Biochemist: The target is a histidine triad (HIT) family protein from a Clostridiales bacterium.

Target sequence: MEDCVFCKIGSGEIQGLRICEDDEALAFMDISKDYDGHILVIPKKHYRYVTDCPEDVACKVWSMVQKISKHLIEDCGYDGADIMSANSPVSQSLPHFHVHIIPRKIGDRLGNPGEWPKPEGAEEDLRVMHERLKMI

Starting minibinder: SRMVMAMLRDAAELSALADRVEDAMVRYTLKLLIKNIKEGVLAQTEQGRREALTSVEQAIKTLEKARGKGKISDRQAEALKELLGEVRGMLERQ

Backbone model:
């Protein structure tokens, strides 16, 4: 997309701080100063949400997320990684499918990355929701 | 040097102005390009200078498109372009 910064990072038109890359996916440092080591993983082609992404590309993105998360723990001294992706018009700020990886250490005081939807009390019967959502 | 420090001060001011841009895509694009300008200046190499100049031109193009789409005000675009022009001038003199 001509106006998408993540497309431009993926194509190399705009320089980013690359972590790793394959034919279809790229990982790079997020430039916000919200968390030390905040990493983004994207498909190089433009898909707005994970649900728009072909299955094989989505799997390559997830494989890269897993590889980086292992690297953070095994090689970089972190205790874990928090993984988040916003895939709705309600929550997505940048309209290109991306997965956040935030390295965590015991005692880091970062709280929860992003905000879980606040529980306002479930309004629907659990069995009603199960019947509505089940694919079997 | 004095010119490098002046460019770094301009980059800091550019970043502060970019933070005020409400459109998330425009804001992220500008902040990334400003970071690339800063890194190119800090490198103090011919390659770094060329990369910083490329980032300046890309930032100007971003501002022009964003203004045309109403995603930033004329005032915001002009303030950012003025500082980018100052940085470009200093980079061209190196």
């Amino acid at each position: 997309m001509e106006d998408c910064v993540f497309c431009k990072i993926g194509s190399g038109e705009i320089q980013g701080l690359r972590i790793c890359e394959d034919d279809e996916a790229l990982a790079f440092m997020d430039i916000s100063k919200d968390y030390d080591g905040h990493i983004l993983v994207i498909p190089k082609k433009h898909y707005r949400y994970v649900t728009d992404c072909p299955e094989d590309v989505a799997c390559k993105v997830w494989s890269m997320v897993q590889k980086i998360s292992k690297h953070l723990i095994e090689d970089c001294g972190y205790d874990g990684a928090d993984i988040m992706s916003a895939n709705s018009p309600v929550s997505q700020s940048l309209p290109h499918f991306h997965v956040h990886i935030i390295p965590r250490k015991i005692g880091d005081r970062l709280g929860n990355p992003g905000e879980w939807p606040k529980p306002e009390g479930a309004e629907e019967d659990l069995r009603v929701m199960h019947e509505r959502l089940k694919m079997i | 040097s004095r010119m490098v420090m002046a460019m770094l001060r301009d980059a800091a001011e550019l970043s502060a102005l970019a933070d005020r841009v409400e459109d998330a895509m425009v804001r992220y694009t500008l902040k990334l390009l400003i970071k690339n300008i800063k890194e190119g200046v800090l490198a103090q190499t011919e390659q770094g200078r060329r990369e910083a100049l490329t980032s300046v031109e890309q930032a100007i193009k971003t501002l022009e498109k964003a203004r045309g789409k109403g995603k930033i005000s004329d005032r915001q675009a002009e303030a950012l372009k003025e500082l980018l022009g100052e940085v470009r001038g200093m980079l061209e003199r190196q």

Structural biologist: All the structures and binding effects we discuss are computed predictions, not measurements.

Biochemist: The first step changes the binder's Y to F at position 28 and Q to H at position 58. What happens?

Structural biologist: It ranks far worse, and the start remains the running best. Binder Y28 lies against target V5, F6, I31 and L94 and hydrogen bonds to D30, while binder Q58 bonds to the target's E13 backbone. The variant cannot be placed reliably. Losing the tyrosine hydroxyl may matter, but either edit could be responsible.

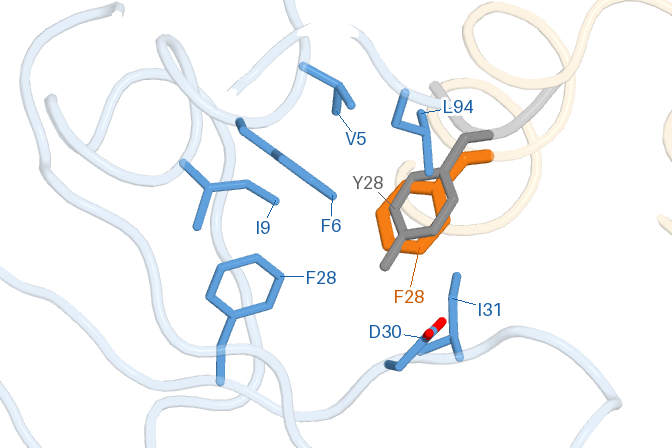
Y to F at position 28 near target V5, F6, D30 and I31, with the old side chain gray, the new one orange and target residues blue. These views use one predicted model apiece and draw its polar contacts as dashes; the text goes by what most predictions agree on, which may be fewer bonds.

Biochemist: What about M to V at position 25 with L to F at position 32?

Structural biologist: That is a predicted loss. Binder M25 touches target C4, V5, L94 and P95, whereas the shorter valine reaches only P95. Phenylalanine keeps leucine's contacts with target I9, I14 and I31 and adds target G16 and F28, so it either fits less comfortably or fails to compensate.

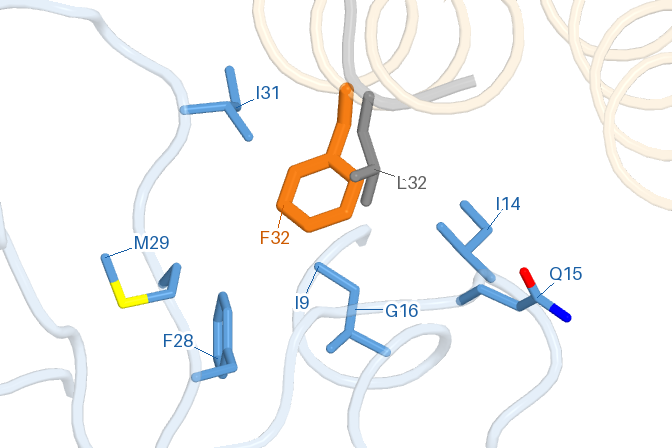
L to F at position 32, among target I9, I14, G16, F28 and I31.

Biochemist: And M to V at position 25 with T to D at position 29?

Structural biologist: The predicted loss is large, with no dependable binding geometry. Binder T29 rests on target V5, so aspartate may put a charge against a nonpolar surface just as valine withdraws packing nearby.

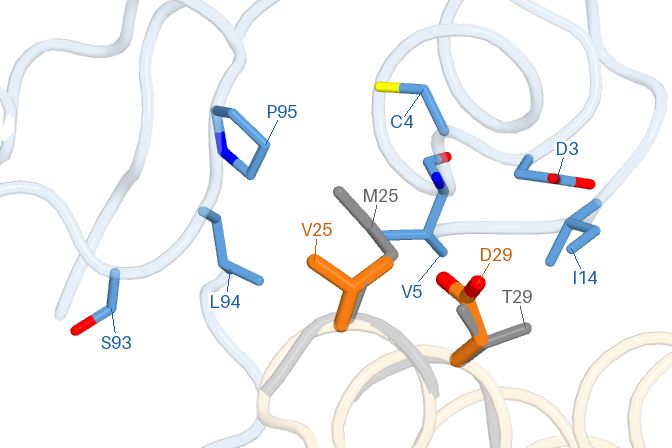
M to V at position 25 and T to D at position 29, overlaid on the earlier pose near target C4, V5 and P95.

Biochemist: Next is K to L at position 31 and Q to E at position 58.

Structural biologist: This ranks worse. Either residue at binder position 31 only grazes target I31. Glutamate at 58 forms a salt bridge with target K8 and touches I14, but gives up the backbone hydrogen bond to E13 and sits near that residue's negative charge, probably a poor trade.

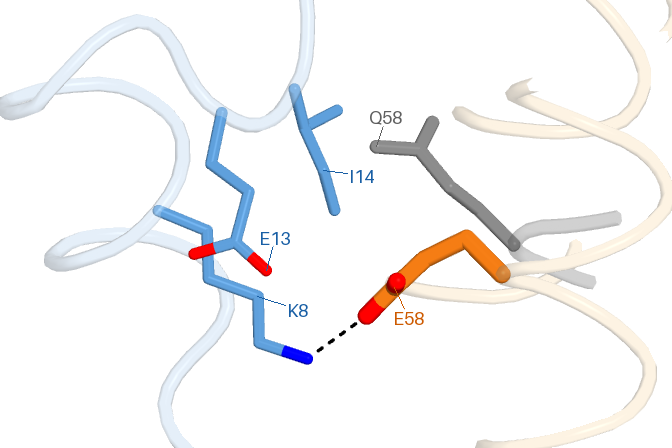
Q to E at position 58, beside target K8, E13 and I14.

Biochemist: How do A to R at position 6 and K to R at position 35 fare?

Structural biologist: They bring a predicted gain and are carried forward in the running best. Binder position 6, on helix 1, has no lasting target contact, and R35 lies against target L17 as lysine did. The contacts don't explain the gain.

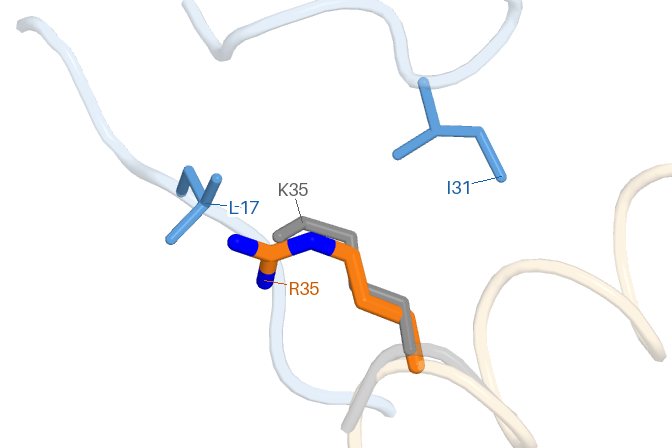
K to R at position 35, beside target L17 and I31.

Biochemist: From there, M to W at position 25 and K to N at position 69?

Structural biologist: The pair ranks far worse, and its placement is uncertain. Tryptophan may be too bulky for methionine's space between target V5 and L94. Asparagine also removes the charge that lets binder K69 pair with target D3.

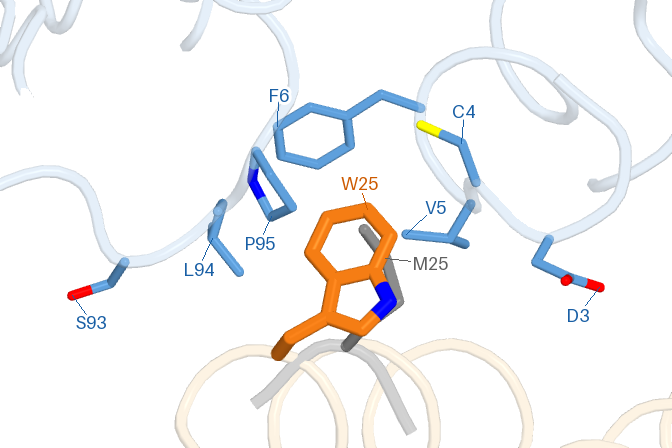
M to W at position 25, among target C4, V5, L94 and P95.

Biochemist: What of R to Q at position 67 and E to R at position 92?

Structural biologist: The ranking is essentially unchanged, so neither is kept. These binder positions, on helices 3 and 4, make no persistent contact with the target before or after.

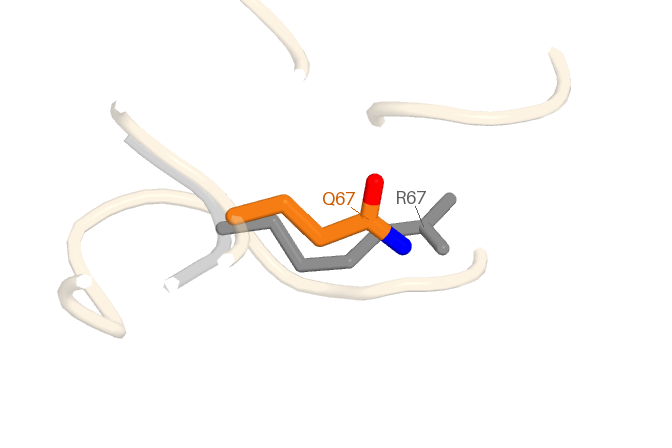
R to Q at position 67, with no target residue close enough to draw.

Biochemist: Then A to K at position 24 with N to Q at position 36?

Structural biologist: A large predicted loss follows, without a trustworthy pose. Binder A24 sits against target S93, where lysine may not fit. Binder N36 hydrogen bonds to the target's Q15 backbone, and glutamine's extra carbon could carry the same amide out of position.

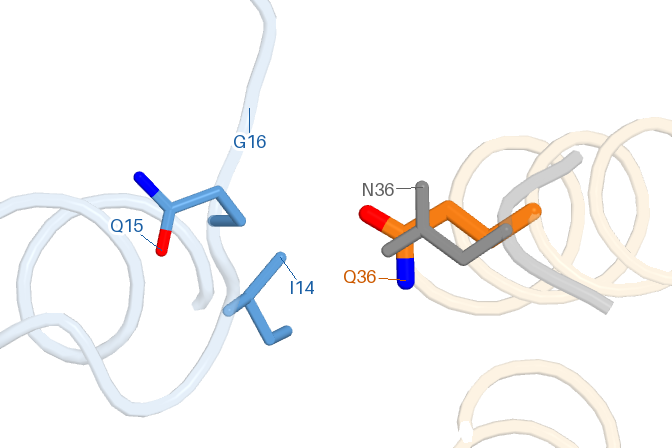
N to Q at position 36, beside target I14, Q15 and G16.

Biochemist: And N to P at position 36 with E to G at position 51?

Structural biologist: Again the design ranks far worse and has no reliable placement. Proline cannot supply asparagine's hydrogen bond to target Q15, a residue that binder E51 only brushes. Proline and glycine also tend to destabilize helices, so the fold itself may suffer.

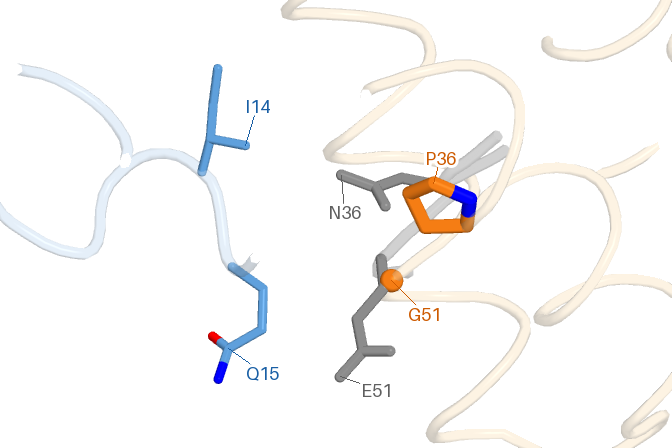
N to P at position 36 and E to G at position 51, near target I14 and Q15.

Biochemist: What comes of T to L at position 29 and R to L at position 35?

Structural biologist: A predicted loss. Binder L29 keeps target V5 and reaches K8 and I14, and binder Y28 gains a hydrogen bond to the target's I31 backbone. However, binder L35 leaves target L17 and only skims I31. Losing L17 may outweigh the additions, though the edits aren't separated.

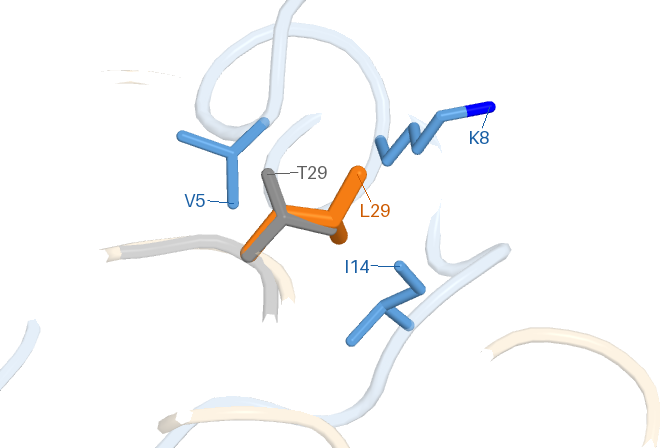
T to L at position 29, beside target V5, K8 and I14.

Biochemist: How about A to K at position 24 with L to S at position 33?

Structural biologist: That ranks far worse, with no convincing complex. Lysine may again crowd target S93, while a small, polar serine would poorly replace binder L33 against the hydrophobic side chain of target I14.

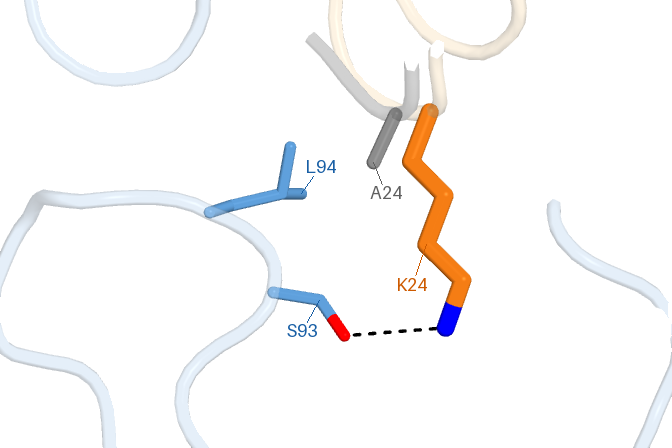
A to K at position 24, beside target S93 and L94.

Biochemist: And L to K at position 33 with E to D at position 51?

Structural biologist: The prediction is a large loss, and the pose is unresolved. Since binder E51 hardly meets target Q15, I suspect the charge replacing leucine beside target I14, but that is an inference.

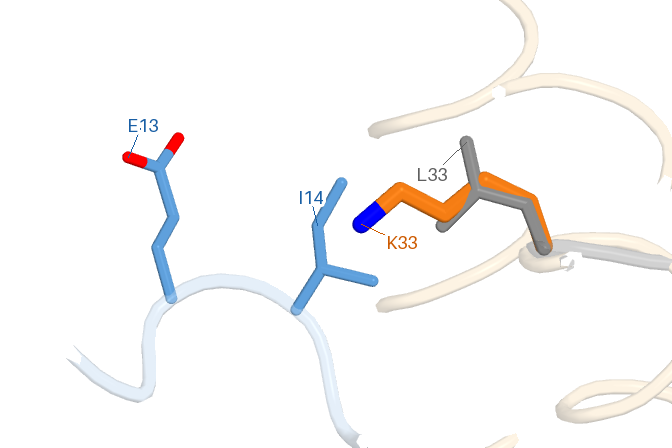
L to K at position 33, overlaid on the earlier pose beside target E13 and I14.

Biochemist: Next, Q to P at position 58 and K to E at position 65.

Structural biologist: Together they rank far worse. Proline loses the hydrogen bond to the target's E13 backbone and may distort helix 3. In the running best, binder K65 forms salt bridges with target E2 and D3. Glutamate instead puts a negative charge near D3, which should repel it.

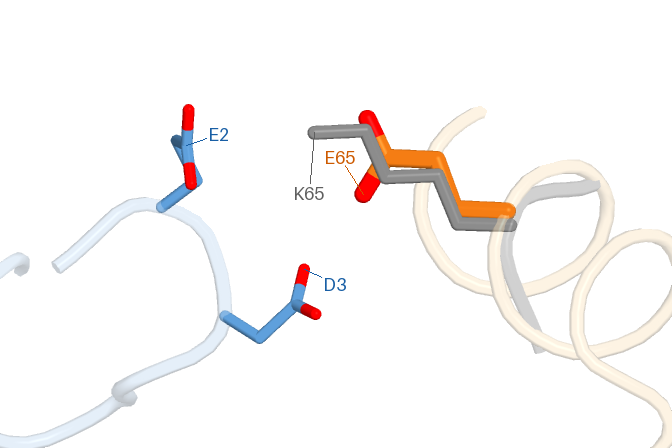
K to E at position 65, beside target E2 and D3.

Biochemist: What about E to K at position 51 with K to P at position 65?

Structural biologist: This step also gives a large predicted loss. Binder position 51 stays at the margin of target Q15. Proline at 65 gives up the salt bridges to target E2 and D3 and may strain the helix, making it the likelier cause.

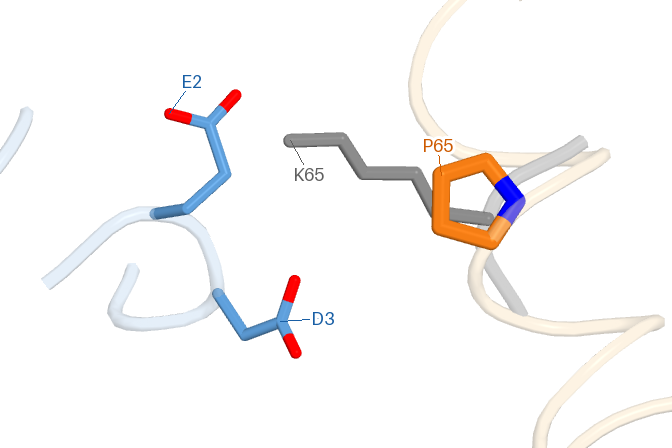
K to P at position 65, beside target E2 and D3.

Biochemist: Then L to A at position 33 and N to D at position 36?

Structural biologist: The variant ranks far worse, and where it would sit is unclear. Alanine offers target I14 much less surface than leucine. Aspartate resembles asparagine in shape but lacks its hydrogen bond donor, which the target's Q15 backbone may require.

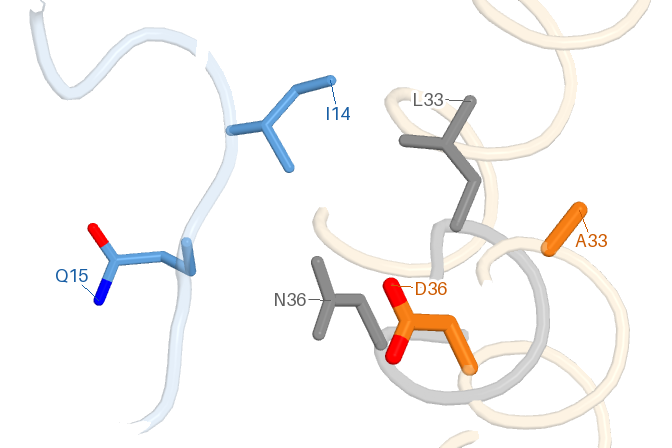
N to D at position 36 and L to A at position 33, near target I14 and Q15.

Biochemist: How does Y to F at position 28 do alongside K to I at position 65?

Structural biologist: It shows a large predicted loss. The binder's ring still contacts target V5, F6, I31 and L94, and adds L40, but its hydrogen bond to D30 is gone. Isoleucine loses the salt bridges to target E2 and D3. Retained packing apparently cannot cover for these polar losses together.

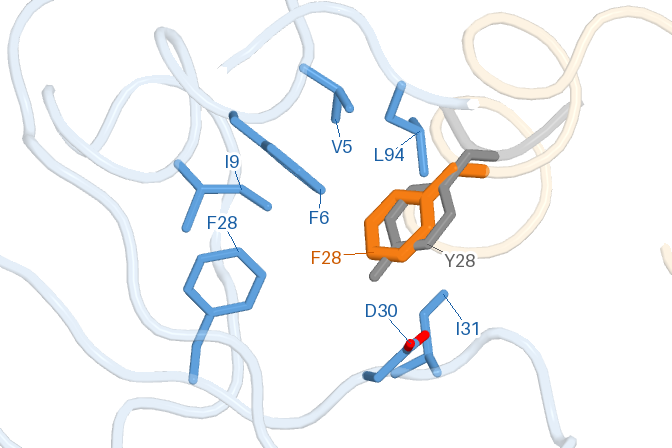
Y to F at position 28, among target V5, F6, D30, I31 and L94.

Biochemist: And M to Q at position 25 with R to Y at position 35?

Structural biologist: That ranks better, and both edits join the running best. Binder Q25 keeps contact with target C4, V5 and L94, trades P95 for D3, and hydrogen bonds to the backbone of D3 and V5. Binder Y35 lies against target L17 as arginine did. Glutamine plausibly helps by combining methionine's reach with a polar tip, but tyrosine may contribute too.

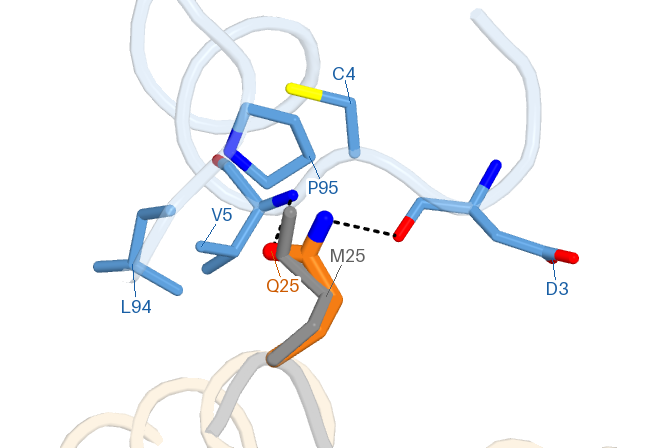
M to Q at position 25, among target D3, C4, V5, L94 and P95.

Biochemist: What about D to N at position 23 and K to A at position 81?

Structural biologist: They give a predicted gain and are kept. Neither binder position, 23 in a loop or 81 on helix 4, steadily touches the target before or after, and binder Q25 loses its packing against target D3. The contacts leave this gain unexplained.

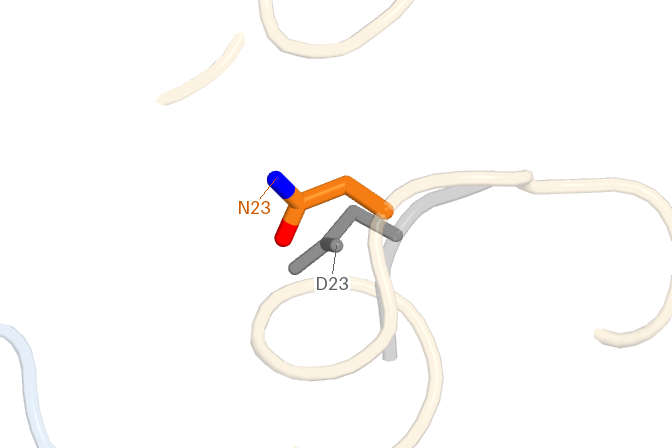
D to N at position 23, with no target residue close enough to draw.

Biochemist: Which design is best overall?

Structural biologist: That one, which ranks far better than the start and has a confidently predicted interface. It carries R6, N23, Q25, Y35 and A81.

Final sequence: SRMVMRMLRDAAELSALADRVENAQVRYTLKLLIYNIKEGVLAQTEQGRREALTSVEQAIKTLEKARGKGKISDRQAEALAELLGEVRGMLERQ

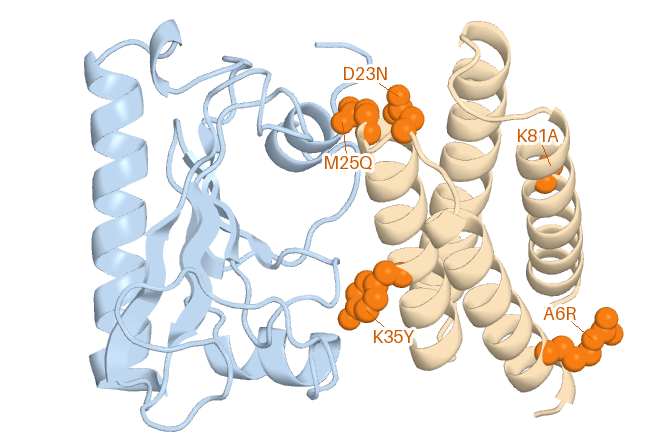
The final complex, with the target pale blue, the binder pale orange and side chains that differ from the start as orange spheres.

Biochemist: So what does this target want from a binder?

Structural biologist: The predictions favor a hydrophobic face on helix 2, edged with hydrogen bonds, although paired edits leave individual contributions uncertain. Binder Y28 supplies a ring for target V5, F6, I31 and L94 and a hydroxyl for D30. Binder L32 and L33 cover the patch around target I14, while compact A24 and T29 meet target S93 and V5. Amides at binder Q25 and N36 bond to the target backbone at D3 and Q15. In the final model, binder Y35 touches target L17 and L126 and bonds to the backbone of R127, which also forms a salt bridge with binder E39.

On helix 3, the predictions favor neutral Q58 for the target's E13 backbone, and positive K65 and K69 facing the target's acidic E2 and D3. They disfavor designs with proline in the contacting helices, acids at binder positions 29, 36, 58 or 65, lysine at 24, valine or tryptophan at 25, phenylalanine at 28, or a small or charged residue at 33.